Nanobody mutations against a DUF7878 domain-containing protein from Gammaproteobacteria

Target sequence: MNSMPCEINFQIVDRPEEPLTKMALSQVDGRLQILNEGRLIFSEDDICLAEFAAQLSNWLNKDFPCKPFIHESMDYEEPFVIMADVVDNDITLSSPWWVEGISSPSIFKLNEFIDAVNLFLNKFEEELPNISSIY

Starting nanobody, numbered sequentially like the target: QVQLQESGGGLVQAGGSLRLSCAASGSISGLLSVGWYRQAPGKLRELVAAILRGGITTYADSVKGRFTISRDNAKNTVYLQMNSLKAEDTAVYYCNAIEKLRGSADRYWGQGTQVTVSS

The two are predicted to dock like this:
Amino acid sequence: MNSMPCEINFQIVDRPEEPLTKMALSQVDGRLQILNEGRLIFSEDDICLAEFAAQLSNWLNKDFPCKPFIHESMDYEEPFVIMADVVDNDITLSSPWWVEGISSPSIFKLNEFIDAVNLFLNKFEEELPNISSIY
Amino acid sequence: QVQLQESGGGLVQAGGSLRLSCAASGSISGLLSVGWYRQAPGKLRELVAAILRGGITTYADSVKGRFTISRDNAKNTVYLQMNSLKAEDTAVYYCNAIEKLRGSADRYWGQGTQVTVSS
């Protein structure tokens, strides 16, 4: 049985008010889960999902691969929750919130991580049509 | 912009110890991450150890229990204590840092220091 190399799954709990404005980015919260080869490495119920999506989209368009990705929010006490850095042809993920039992950085092949990010962004847009217009 | 300078590499017998230092040009207490990668000939760079902001340390499985990362904020220096060295630890060791200032995140590398473990 083959595990998926990288999976980024979500469940929206709070949806944005209409009409969509930049304030909606702080209004979309829910569960975010990341798996490495089928093993859960990150699972948090209270993630600012629209901020995460916007930050990923902007990183892909403007900062990838030269700069790291940072997921942060004023709603979090930590300075970041997920960090992704490109080193050679790999992505190293770091988080202060790894699930229990995960103590090493998670490493993904670059193309597999980018494919997972694009799939997440597409699914997020399908659930919240036009959300990408406010990123 | 952070400049990083490694020192402490050299030749050591298997089973021996070395301590690497990474001096930063500015304060290290505000960095999101600081740590060490290594690259053996013909291989990609691999993470060895890092300290995240807030003090969480992380290690590659291959070095757990043998290597210890630490920092001295007053000296703006990060250390890697390497014990029980093996031939497979032979590599160039690079200091690495990630900083976020004014909404921009940036990655910095040192020049590297050679560690050679002879059998």

All structures and binding effects described here were computed, and none was measured.

The first mutant, L32M/T58S/I98L/A105T, was predicted to weaken binding and was discarded. In CDR1, Met32 preserved the packing against target Ile70 and Phe80, but Ser58 in CDR2 lost a hydrogen bond to the target's Ser103 backbone. In CDR3, Leu98 gave up target Met83 and Asp85, and Thr105 gave up Ile70, suggesting a poorer fit.

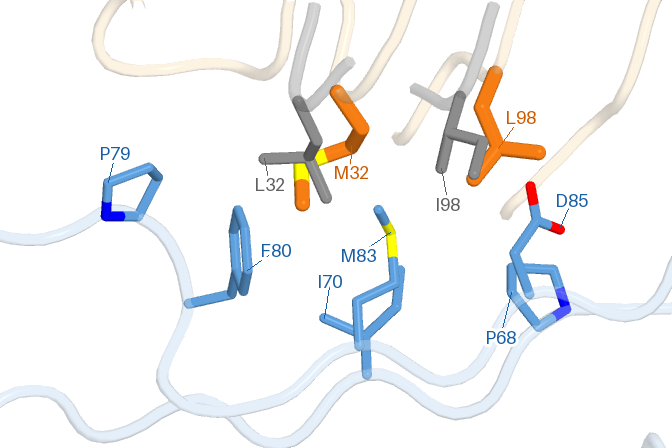
L32M and I98L near target Ile70, Phe80 and Met83, with old side chains gray, new ones orange and target residues blue. Each close-up shows one of several predicted models, with close polar atoms joined by dashes; only those that persist from model to model count as bonds in the text.

Predicted affinity rose with L101G, which became the best design so far. Neither residue at this CDR3 position touched the target steadily, so glycine may have acted by letting the loop relax. Binder Lys100 gained packing on target Ile70, while Leu32 exchanged Ile70 for Pro79. Backbone-mediated hydrogen bonds from CDR2 to target Ser103 and Ser104 were lost.

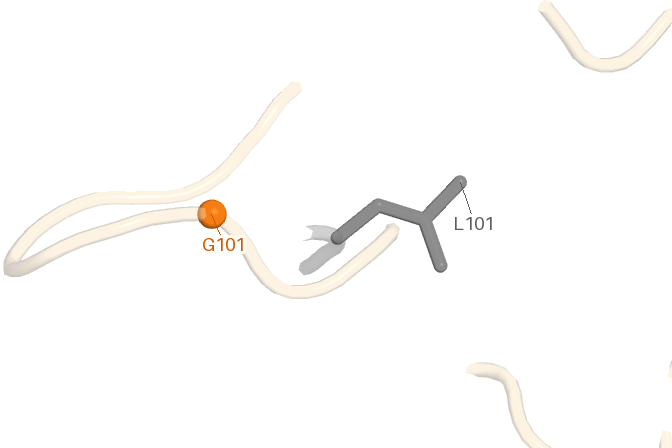
L101G, with the old binder laid onto the new pose.

Adding I98E/A105G made the modelled interaction much weaker, and no reliable pose emerged. Binder Ile98 had rested against target Pro68, Met83 and Asp85, and Ala105 against Pro68. Glutamate probably suited this partly nonpolar, partly acidic patch poorly, although glycine also removed a contacting methyl group.

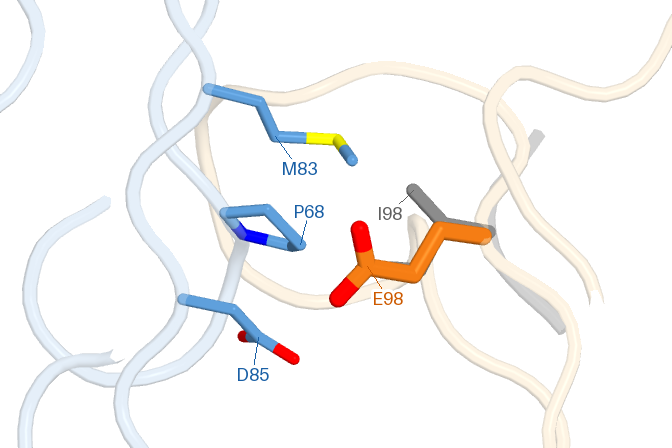
I98E laid onto the earlier pose, beside target Pro68, Met83 and Asp85.

T57Y/Y59T/I98A/G103A also lowered predicted affinity sharply and left the pose uncertain. The replaced CDR2 residues, Thr57 and Tyr59, had only grazed the target. Likelier causes were the shortening of binder Ile98 or the change at Gly103, whose backbone had hydrogen-bonded to target Glu72.

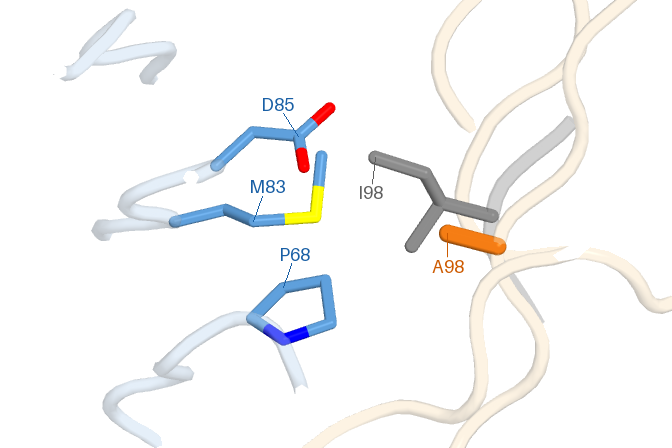
I98A beside target Pro68, Met83 and Asp85.

R102Y/G103D left predicted affinity essentially unchanged and was not retained. Neither new CDR3 residue made a steady contact. The faint contact of binder Arg102 and the hydrogen bond of Gly103, both with target Glu72, thus appeared dispensable.

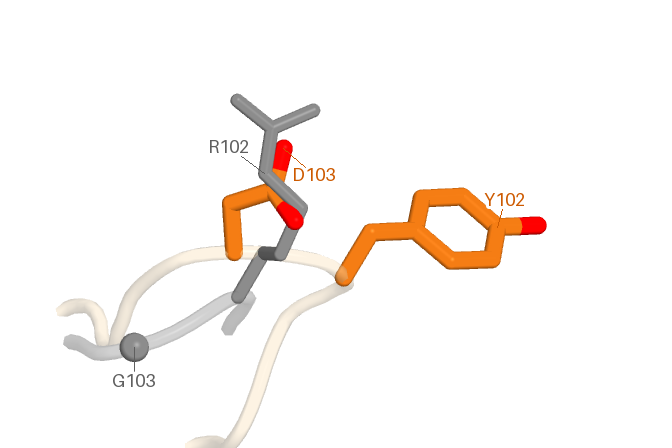
G103D and R102Y, with the old binder laid onto the new pose.

The modelled interaction got stronger with R53I/T58S, and both CDR2 mutations were carried forward. Binder residue 53 still packed on target Pro79, and residue 58 on Pro105. Isoleucine may suit a proline ring better than charged arginine does, but the unchanged contacts did not explain the gain.

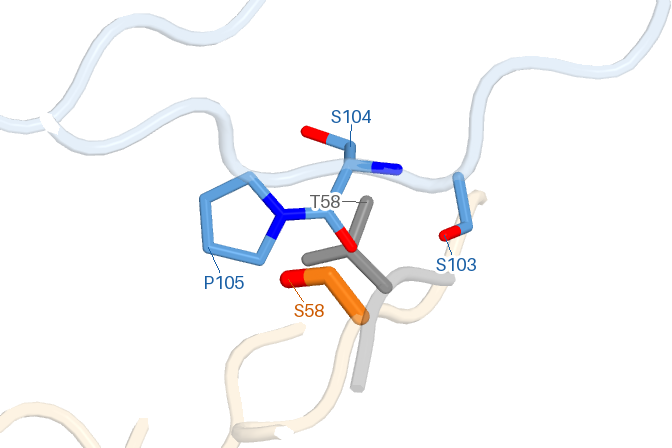
T58S beside target Ser103, Ser104 and Pro105.

G30S/I56G/G101L/R107K was predicted to weaken binding greatly. In CDR3, Lys107 kept arginine's salt bridge to target Asp85 and hydrogen bond to the Val86 backbone, but lost the bond to Cys66 and the packing on Pro68 and Asp85. Binder Gly56 in CDR2 no longer reached target Pro96. Residues 30 and 101 made no steady contact, although restoring Leu101 undid an earlier gain.

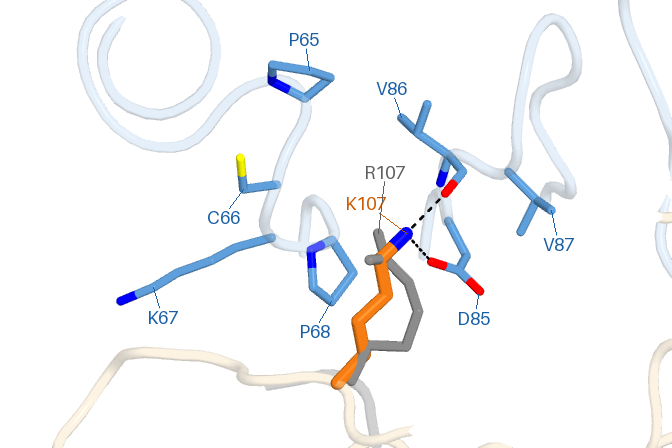
R107K near target Cys66, Pro68, Asp85 and Val86.

Predicted affinity fell steeply with L52F/K100Y/G103F/S104I. In CDR2, Phe52 added target Met83 to its contacts with Phe80 and Ser94. In CDR3, Tyr100 packed on target Ile70 and Glu72 but lacked lysine's salt bridge to Glu72 and hydrogen bond to the Pro79 backbone, a plausible cost. Binder Phe103 and Ile104 found no steady partner.

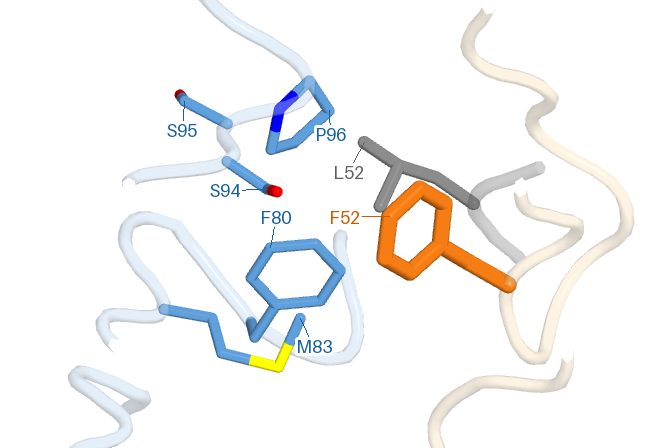
L52F near target Phe80, Met83 and Ser94.

I56E made no appreciable difference to the modelled interaction, and isoleucine was kept. Binder Glu56 still lay against target Pro96, perhaps through the nonpolar stem of its side chain.

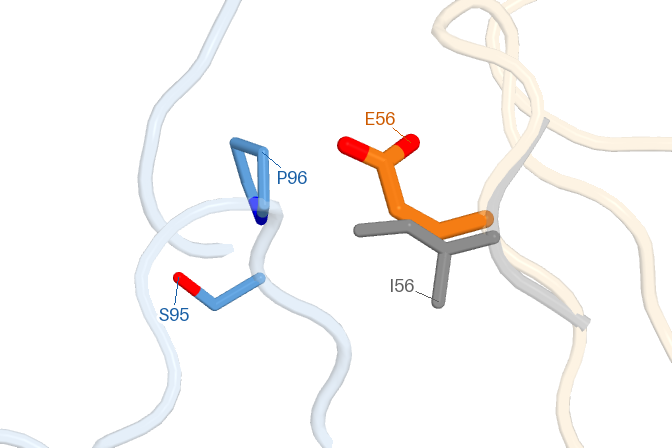
I56E beside target Ser95 and Pro96.

R107S alone caused a large fall in predicted affinity. Binder Arg107 had formed a salt bridge with target Asp85, hydrogen-bonded to the Cys66 and Val86 backbones and packed on Pro68. Serine made no steady contact and the nanobody adopted a different pose, suggesting that arginine anchored this design.

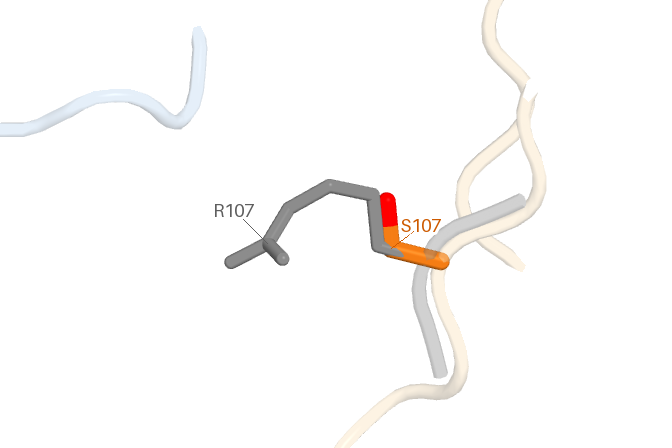
R107S, with the old binder laid onto the new pose.

With I56Q/T57S/Y59W/K100F, the modelled interaction got weaker. Binder Gln56 only brushed target Pro96, while positions 57 and 59 remained peripheral. Like tyrosine, Phe100 packed on target Ile70 and Glu72 without replacing lysine's polar bonds, again pointing to a preference for positive charge there.

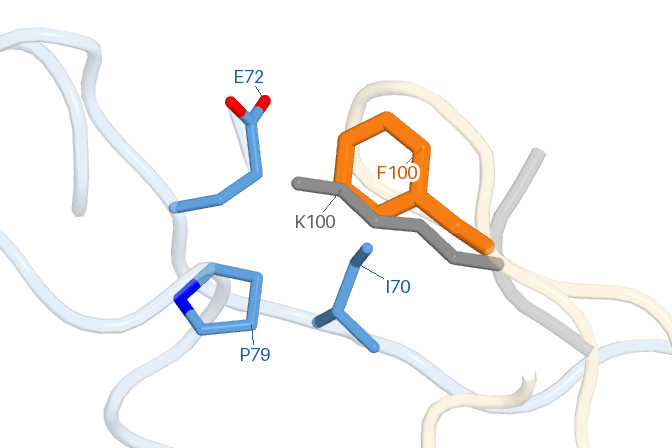
K100F beside target Ile70, Glu72 and Pro79.

R107M was predicted to weaken binding severely and yielded no dependable pose. Methionine is long but can supply neither arginine's charge nor its hydrogen-bond donors, so length alone apparently did not satisfy the site around target Asp85.

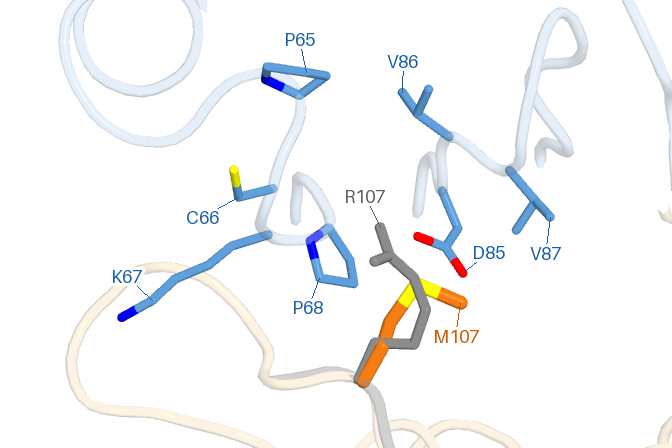
R107M laid onto the earlier pose, near target Cys66, Pro68, Asp85 and Val86.

Predicted affinity fell when L52F was tested alone. The binder's new ring kept target Ser94 and reached Met83 but lost Phe80, suggesting that the smaller, more flexible leucine fitted better.

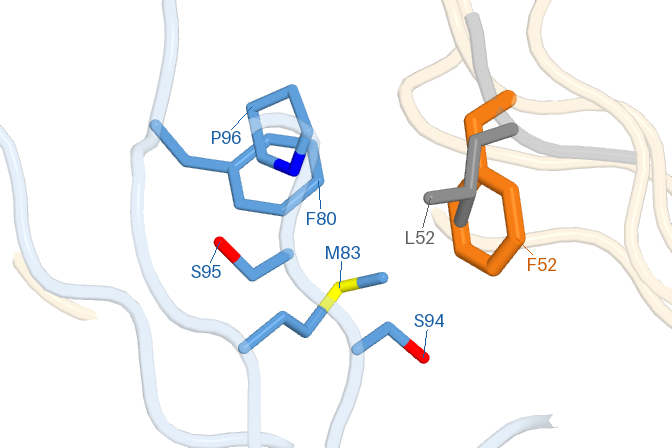
L52F near target Phe80, Met83 and Ser94.

S33K/R102L/S104G/R107S was predicted to strengthen binding and became the best design so far. In CDR1, Ser33 had scarcely reached target Met83, whereas Lys33 packed against it and hydrogen-bonded to Ser94. Binder Leu32 and Ala105 regained target Ile70, while Leu102 and Gly104 made little or no contact. Binder Ser107 retained only packing on target Pro68. Since R107S alone had been so costly, the accompanying mutations apparently compensated, possibly through Lys33, which was never tested separately.

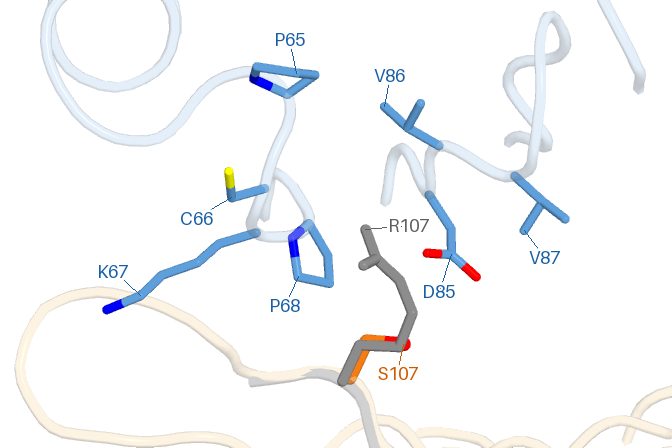
R107S near target Cys66, Pro68, Asp85 and Val86.

The modelled interaction became far weaker with L32I/Y59R/I98E/S107Y, and no trustworthy pose was found. Binder Leu32 had covered target Ile70, Pro79, Phe80 and Met83, a surface that the differently branched isoleucine might fit less well. Glu98 again replaced a nonpolar contact with a charge, though the bulkier residue 107 or the change at peripheral position 59 could also have contributed.

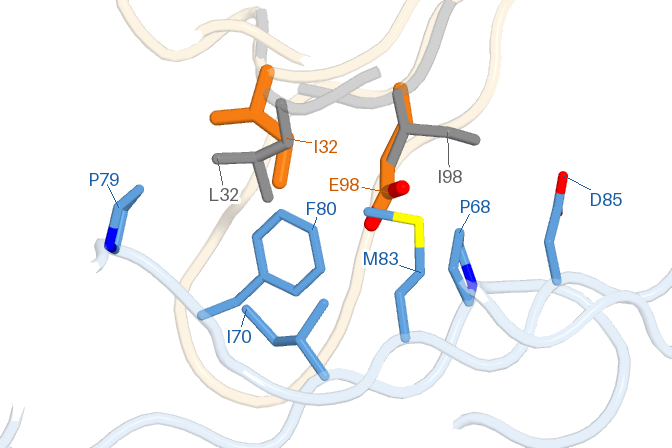
L32I and I98E laid onto the earlier pose, near target Pro68, Ile70, Phe80 and Met83.

The best design overall carried S33K/R53I/T58S/L101G/R102L/S104G/R107S. Its interface was modelled with confidence, and its predicted affinity was far above that of the starting nanobody.

Final sequence: QVQLQESGGGLVQAGGSLRLSCAASGSISGLLKVGWYRQAPGKLRELVAAILIGGITSYADSVKGRFTISRDNAKNTVYLQMNSLKAEDTAVYYCNAIEKGLGGADSYWGQGTQVTVSS

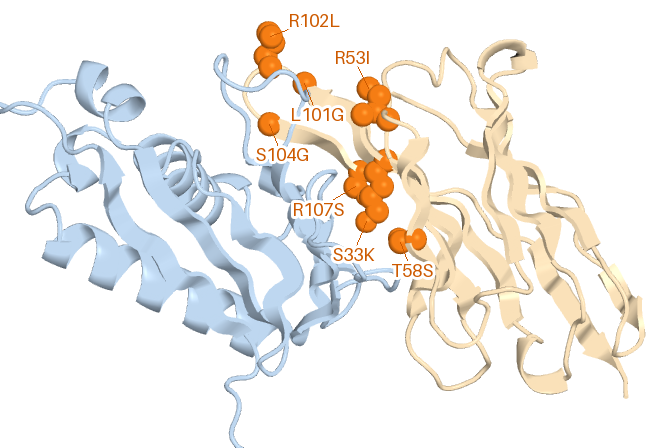
The final complex, with the target pale blue, the binder pale orange and side chains that differ from the start as orange spheres.

Overall, the predictions favored aliphatic binder residues over the target's Pro68, Ile70, Pro79, Phe80 and Met83, namely Leu32, Leu52, Ile53, Ile98 and Ala105. Around them, the binder's Lys100 paired with target Glu72, Asp106 with Lys67, and Lys33 with Ser94. Unmutated framework residues completed the interface, with binder Tyr37 and Trp109 on target Val87, Arg45 on Asp88, Leu47 on Pro105, and Asp61 and Lys64 on Ser104 and Ser103, respectively. Glycine was preferred to leucine at binder position 101, while positions 102 and 103 tolerated change and position 56 accepted glutamate.

The predictions disfavored phenylalanine at binder position 52 and, on evidence from combined mutations only, aromatic residues at 100 and the tested replacements for Leu32 and Ile98. They favored keeping binder Arg107 against target Asp85 unless other changes compensated for its loss.